Student: What is the starting design, and how does it sit? The target is a transglutaminase-like domain-containing protein from the PVC group, possibly just one domain of it.

Target: MRATESPLTLEALQFTFDSPSVTAPAAVGQYAAESFPAGRPILEGVRHLTTRIHEDFKFDPRATTVSTPVVEVFEHRRGVCQDFAHLEIAALRSLGIPARYVSGYLRTIPPPGRPRLVGTDASHAWLSVYCGEAGWIDVDPTNDCIVSTDHITVAWGRDYSDVCPIKGVFVGGGTHQMTVSVDVQPLESSTSKSAKATASHKS

Starting nanobody: QVQLQESGGGLVQAGGSLRLSCKASGISLSMYRVTWYRQAPGKERELVALIRPNLGSDTVDSVKGRFTISRDNVQNTVYLEMNNLKPEDTAVYYCNADLRALQLNYWGQGTQVTVSS

The predicted pose of the binder on its target:
């Protein structure tokens, strides 16, 4: 898929450029190109790339921070959902494919015979890819899937910097702790199927 | 507790067929990437087939066209249909369920498949 000049396509084109947290070094571009040989449909290339990232990178919450650049994630092959979303976005943008960062929650499913636990849903990040006639398709390189009804979108933008809910300057040598929990409850037997988010803050 | 229970293994003649099952309790497999691995004596564990939430399935080249992976969410079970079995398919077959964003990863204890020549 190549860029067009339509007004709707211009909106998609804004997601083909580098952004504060997404810059593709040459090695990421070469990595991306392996999933898009000539003649492969865009969605099939996206599926291939999504699975490659899942398989080639290790989930390691201790390896990165919210500010870790894509090049470091790529070199060390470790990260979390934010890092893998940024990496796949960088890879896709290096090929001229519009891609944007999505922030939200992953709804949990309780063990059979157990009630659903309040506040156990996890914050999550993934990406949306413009696949031409198919439009925007959300994919999750962390879990290696196309997004399901258990992925709840809260915000999207160029990268994490557009969707960061809390910004601040930390000065001092003290310690602090913040805990956040969220519960997303499906609405039953309704013609309006929307998720209801309930958040609790604990400090 | 979470359990993955493989079944359906056994002894079969070359050219025969078996259907392995991986039945889960304590989780719903519909959200998990489920992978069949196998390990022959003295060899490394190797991926054979996988099935993903909403993204389809794959098999490795050595079993392509002979093995098919499928999912039944009502039975909470993933299957590996193995046809035209060969002696080199002899191994212990393991089921793995992975939901990486939640750091959940589960293994079954394995089921033996033996293919006689």
């Amino acid at each position: 898929m190549r860029a067009t000049e339509s007004p709707l396509t211009l909106e998609a084109l804004q997601f083909t450029f580098d952004s504060p947290s997404v810059t593709a070094p040459a090695a990421v571009g070469q990595y991306a190109a392996e999933s898009f040989p000539a003649g492969r449909p865009i969605l099939e290339g996206v599926r291939h790339l999504t699975t490659r990232i899942h398989e080639d990178f290790k989930f390691d919450p201790r390896a990165t921070t919210v500010s870790t650049p894509v090049v470091e994630v790529f070199e060390h092959r470790r990260g979390v959902c934010q890092d893998f979303a940024h990496l796949e976005i960088a890879a896709l943008r290096s090929l001229g494919i519009p891609a944007r960062y999505v922030s939200g929650y992953l709804r949990t499913i309780p063990p059979p015979g157990r009630p659903r636990l309040v506040g156990t849903d996890a914050s999550h990040a993934w990406l949306s890819v413009y696949c031409g006639e198919a439009g925007w398709i959300d994919v999750d390189p962390t879990n290696d899937c196309i997004v399901s009804t258990d992925h709840i979108t809260v915000a999207w933008g160029r990268d994490y910097s557009d969707v960061c809910p809390i910004k601040g300057v930390f000065v001092g040598g003290g310690t602090h702790q913040m805990t956040v929990s969220v519960d997303v409850q499906p609405l039953e037997s309704s013609t309006s199927k929307s998720a209801k988010a309930t958040a609790s803050h604990k400090s | 507790q979470v359990q993955l229970q493989e079944s359906g293994g056994g002894l079969v003649q070359a050219g025969g067929s078996l259907r392995l099952s991986c039945k889960a309790s304590g989780i719903s497999l519909s959200m998990y990437r489920v992978t069949w691995y196998r390990q022959a004596p003295g060899k490394e564990r190797e991926l054979v087939a996988l099935i993903r939430p909403n993204l389809g399935s794959d098999t490795v080249d050595s079993v392509k066209g002979r093995f098919t992976i499928s999912r039944d969410n009502v039975q909470n079970t993933v299957y590996l249909e193995m046809n035209n079995l060969k002696p080199e398919d002899t191994a212990v077959y393991y089921c793995n369920a992975d939901l990486r964003a939640l750091q959940l990863n589960y293994w079954g204890q394995g089921t033996q498949v033996t293919v006689s020549s």

Tutor: All structures and binding effects here are computed predictions, not laboratory measurements. Numbering is sequential along each chain, with no antibody scheme.

In the binder's CDR1, Met31 rests on target Leu106, Ile109 and Asp150, and Arg33 forms salt bridges with target Glu55 and Asp144. CDR2 lies against target Arg47, Thr51 and Asp144 through Ile146. CDR3 meets target His54 and Phe59 and hydrogen-bonds through its backbone to target Asn143.

Student: What does P53G+L55W do in the binder?

Tutor: Predicted affinity is about unchanged, so the start remains the current lead. Trp55 keeps leucine's contacts, adds target Thr50 and Val139, and bonds through its backbone to target Arg47. Gly53 loses proline's contact with target Cys145, so the effects may cancel.

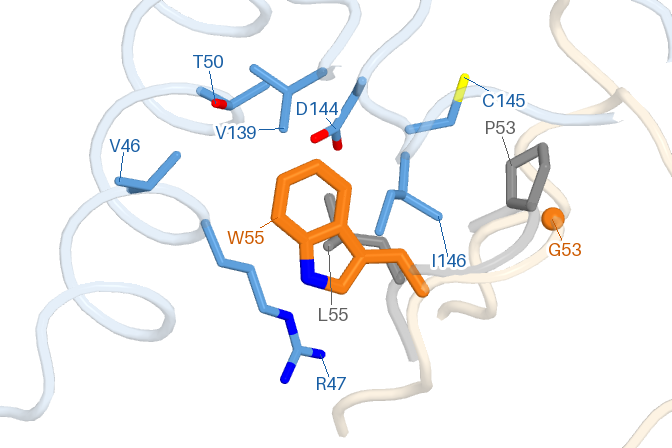
P53G+L55W near target Arg47, Thr50, Val139 and Cys145, with old side chains gray, new ones orange and target residues blue. Each close-up shows one of several predicted models, with close polar atoms joined by dashes; only those that persist from model to model count as bonds in the text.

Student: And R33K+G56S?

Tutor: Predicted affinity decreases, and the mutant cannot be placed reliably. Gly56 has no lasting contact, whereas Arg33 bridges two target carboxylates. Lysine keeps the charge but may not span both, though Ser56 could also contribute.

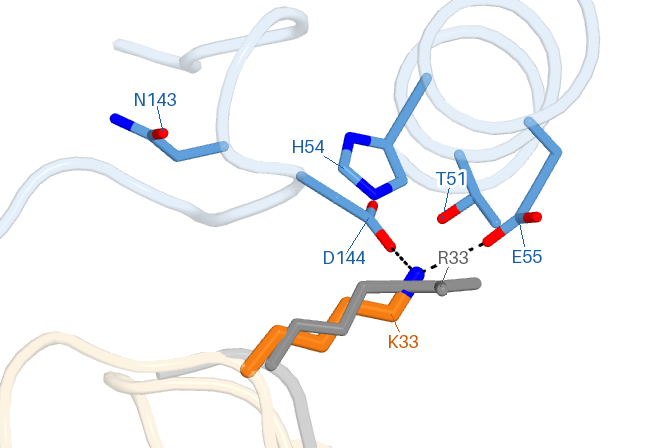
R33K beside target His54, Glu55 and Asp144.

Student: How does I27L+L99I fare?

Tutor: It decreases predicted affinity. In the current lead, Ile27 grazes target Pro112 and Leu99 leans on target Asn143. The mutant's placement is uncertain, and these modest contacts don't explain the loss.

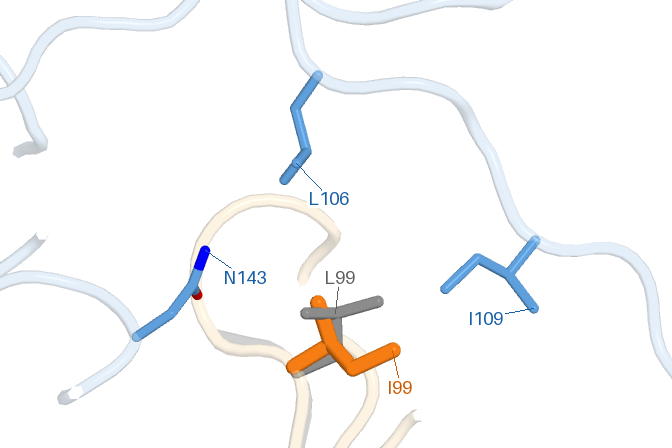
L99I near target Leu106, Ile109 and Asn143.

Student: What about R52K+R100W?

Tutor: Predicted affinity decreases sharply, leaving no dependable complex. Arg52 hydrogen-bonds to target Thr51, and Arg100 to target His54 and the backbones of His54 and Phe57. The replacements probably cannot reproduce arginine's reach and spread of hydrogen-bond donors.

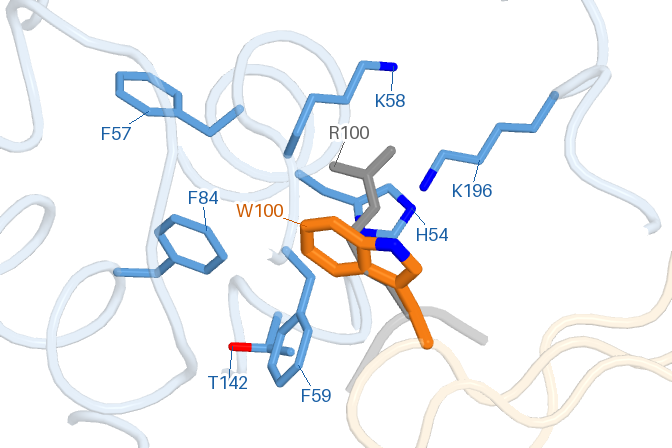
R100W beside target His54, Phe57 and Phe59.

Student: And A101S?

Tutor: Predicted affinity increases, making this the current lead. Ser101 keeps alanine's backbone hydrogen bond to target Asn143 and adds another to the same residue. A small hydroxyl seems to suit that polar amide.

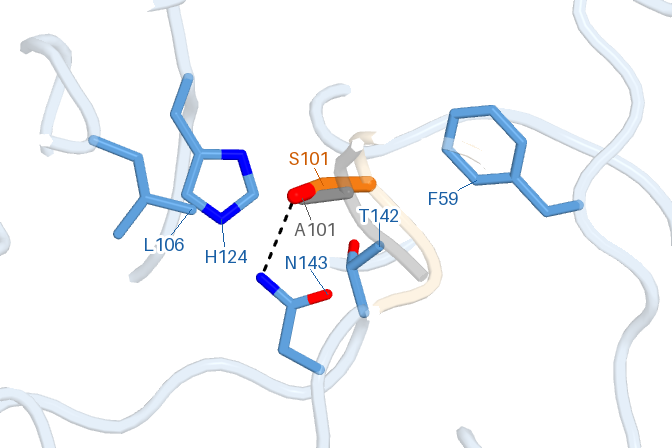
A101S near target His124, Thr142 and Asn143.

Student: What follows from L99T+S101H?

Tutor: A large decrease in predicted affinity, with no trustworthy pose. Leu99 and Ser101 both meet target Asn143. Histidine removes the hydroxyl and may crowd the backbone bond, while threonine offers less nonpolar surface.

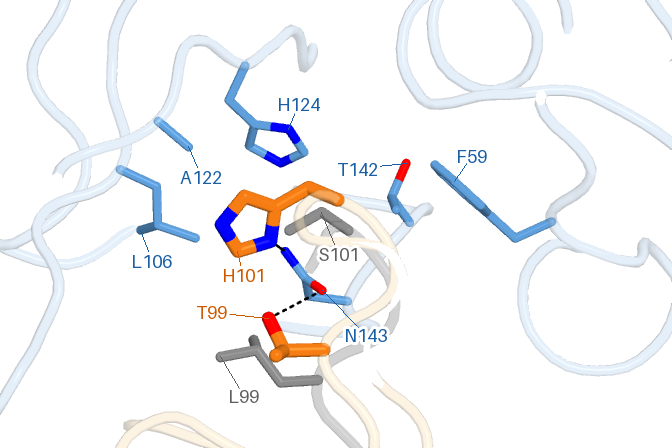
L99T+S101H near target Leu106, His124 and Asn143.

Student: How about S57R+L99E?

Tutor: Predicted affinity decreases steeply, and the binding geometry is unclear. Ser57 skims target Arg47, so arginine there might be repelled. Glutamate replacing Leu99 against target Asn143 might partly bury a charge.

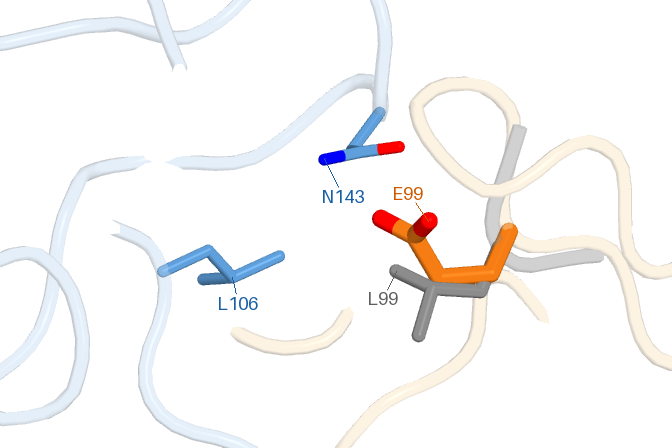
L99E, laid onto the earlier design's pose, near target Leu106 and Asn143.

Student: What does R33V do alone?

Tutor: It greatly decreases predicted affinity. No reliable pose emerges, but short, neutral valine cannot make Arg33's salt bridges to target Glu55 and Asp144, which likely anchor the binder.

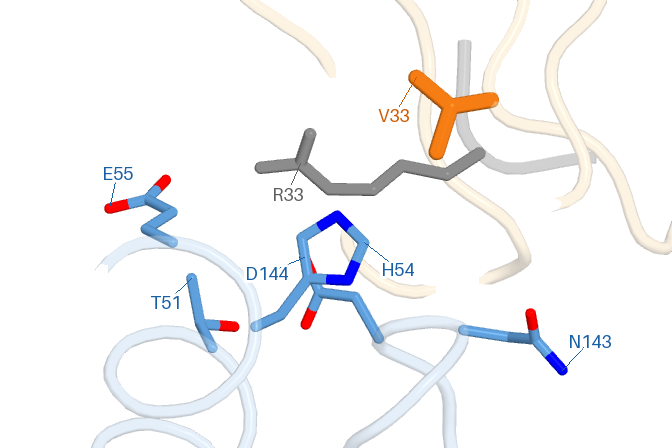
R33V beside target His54, Glu55 and Asp144.

Student: And R52Y?

Tutor: Again predicted affinity decreases sharply, with no settled placement. Although Arg52 sits near the like charge of target Arg47, it bonds to target Thr51 and lies against Asp144. A neutral aromatic ring presumably suits that polar spot poorly.

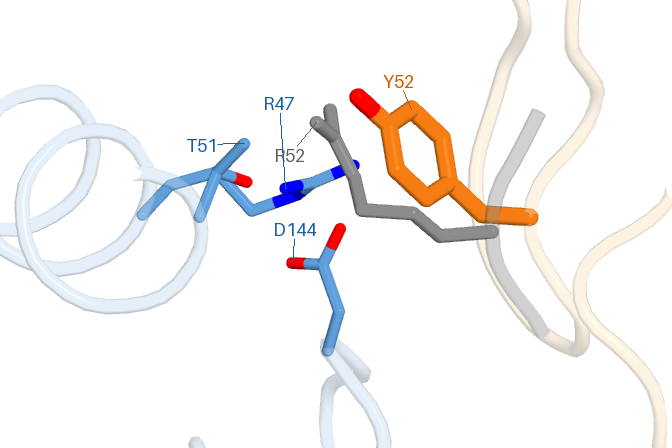
R52Y among target Arg47, Thr51 and Asp144.

Student: What happens with M31L+S101G?

Tutor: Predicted affinity decreases greatly, and the pose is doubtful. Branched leucine may fit target Leu106, Thr108 and Ile109 less well than flexible Met31, and glycine gives up serine's side-chain bond to target Asn143. Their effects can't be separated here.

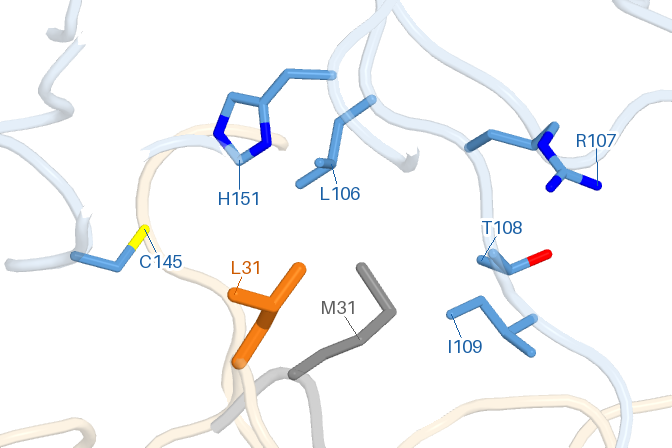
M31L near target Leu106, Thr108 and Ile109.

Student: And with S30P+R33V?

Tutor: The decrease in predicted affinity is large, without a credible complex. Ser30 only brushes target Ile109. R33V removes salt bridges and is damaging alone, so it could account for the result.

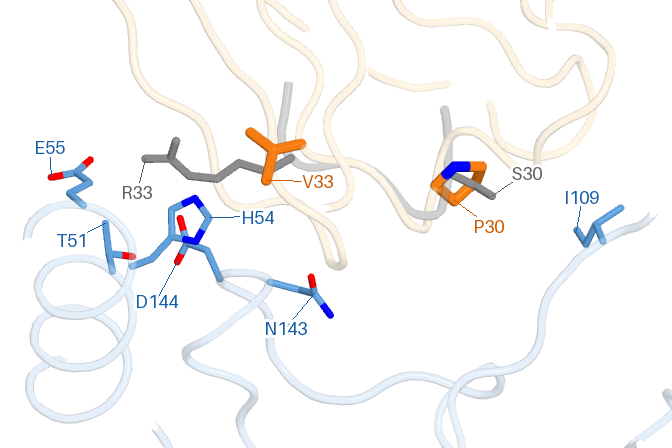
S30P+R33V near target Glu55, Ile109 and Asp144.

Student: What about L55W+S101G?

Tutor: Predicted affinity increases, and this becomes the current lead. Leu55 touches target Arg47, Cys145 and Ile146; Trp55 also reaches Leu43, Val46, Thr50 and Val139, and its backbone bonds to Arg47. Gly101 retains only the backbone bond to target Asn143. Elsewhere, binder Arg52 gains a salt bridge to target Asp144, and binder Asn54 a hydrogen bond to the target's Ile146 backbone.

The indole plausibly fills a largely hydrophobic pocket. Yet both changes appear earlier with other partners and bring no gain, so context seems to matter.

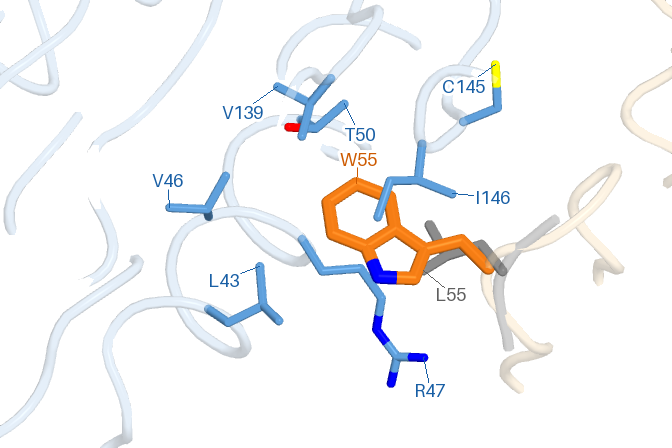
L55W among target Leu43, Val46, Arg47, Val139 and Ile146.

Student: How does S28G+W55R compare?

Tutor: Predicted affinity decreases heavily, and the mutant has no convincing placement. Ser28 merely skirts the target loop from Ile109 to Pro112. The likelier cause is trading Trp55's ring for a positive charge among hydrophobic residues and beside target Arg47.

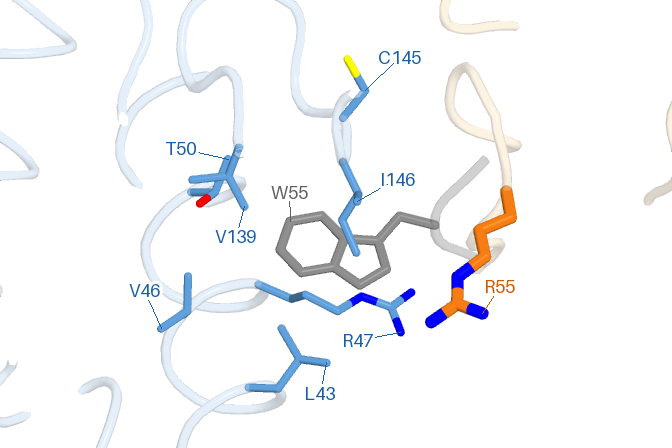
W55R among target Leu43, Val46, Arg47 and Val139.

Student: And N54I+G101A?

Tutor: That pair decreases predicted affinity greatly. Ile54 touches target Ser148, abandoning asparagine's packing and hydrogen bond with target Ile146. Ala101 keeps the backbone bond to target Asn143 and adds contact with His124. Since the starting design accommodates Ala101, the lost Asn54 bond is the stronger suspect.

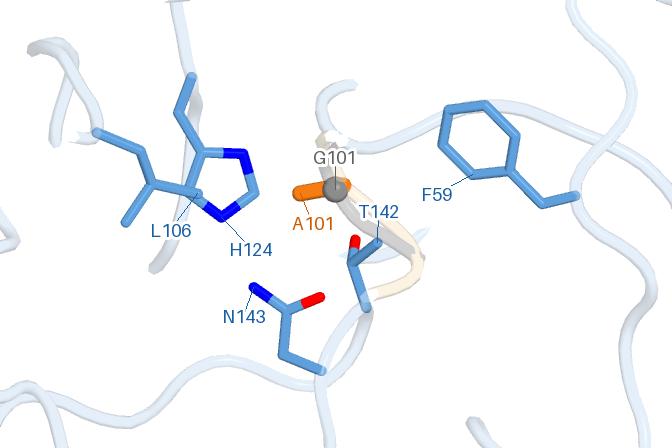
G101A near target His124 and Asn143.

Student: What does M31R+S57A do?

Tutor: Predicted affinity increases greatly, and both changes enter the current lead. Like methionine, Arg31 lies against target Ile109 and Asp150. It loses target Leu106 but adds a salt bridge to Asp150 and a hydrogen bond to the target's Arg107 backbone. Ala57 just grazes target Arg47, where serine has no stable contact, and binder Tyr32 and Leu102 gain packing against target Ile109. Arginine's charge pairing probably drives the gain, though no mutant isolates it.

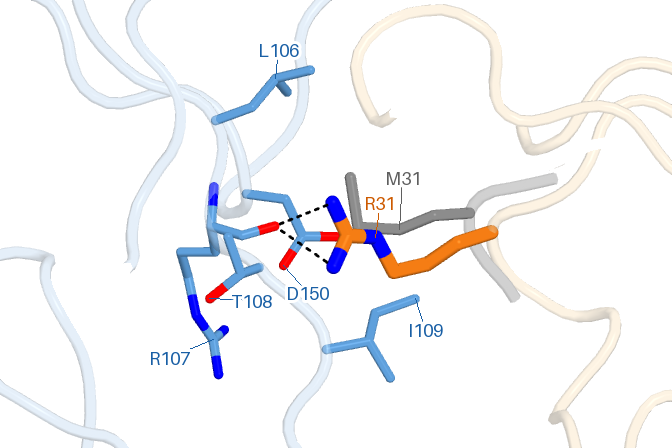
M31R beside target Arg107, Ile109 and Asp150.

Student: And L50S+L99Y?

Tutor: Predicted affinity decreases. Ser50 loses leucine's faint contacts with target Thr51 and Asp144. Where Leu99 now only brushes the target, Tyr99 presses against its Leu106, Ile109 and Asn143 and bonds to Asp150. However, binder Arg31, Arg52 and Pro53 lose packing against target Asp150, Arg47 and Cys145, respectively. Tyrosine may compete with Arg31, gaining contacts at its neighbor's expense.

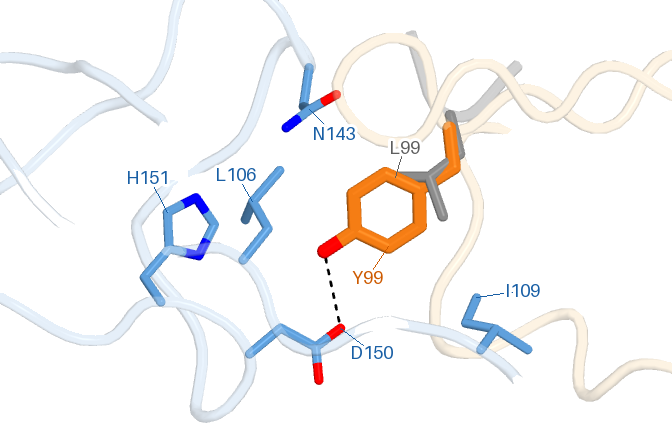
L99Y near target Leu106, Ile109, Asn143 and Asp150.

Student: Which design is best overall?

Tutor: The one carrying M31R+L55W+S57A+A101G relative to the start, with a large increase in predicted affinity and a confidently modelled interface.

Final design: QVQLQESGGGLVQAGGSLRLSCKASGISLSRYRVTWYRQAPGKERELVALIRPNWGADTVDSVKGRFTISRDNVQNTVYLEMNNLKPEDTAVYYCNADLRGLQLNYWGQGTQVTVSS

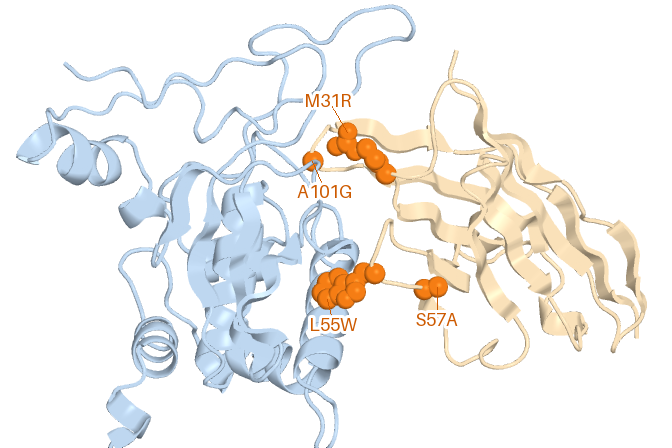
The final complex, with the target pale blue, the binder pale orange and side chains that differ from the start as orange spheres.

Student: So what does this target want from a binder?

Tutor: The predictions favor arginine at binder positions 31, 33 and 52, facing the target's acidic Asp150, Glu55 and Asp144, and at 100, bonding around target His54 and Phe57. They favor tryptophan at 55 in the pocket by target Val46 and Val139, with Pro53 retained and Asn54 bonding to the target backbone. Position 101 appears to need a small residue whose backbone can reach target Asn143.

They disfavor replacing Arg33 or Arg52. Less certainly, because the evidence comes from paired changes, they argue against lysine as a stand-in for those arginines, a positive charge at 55, bulky rings at 100 or 101, and replacing Leu99.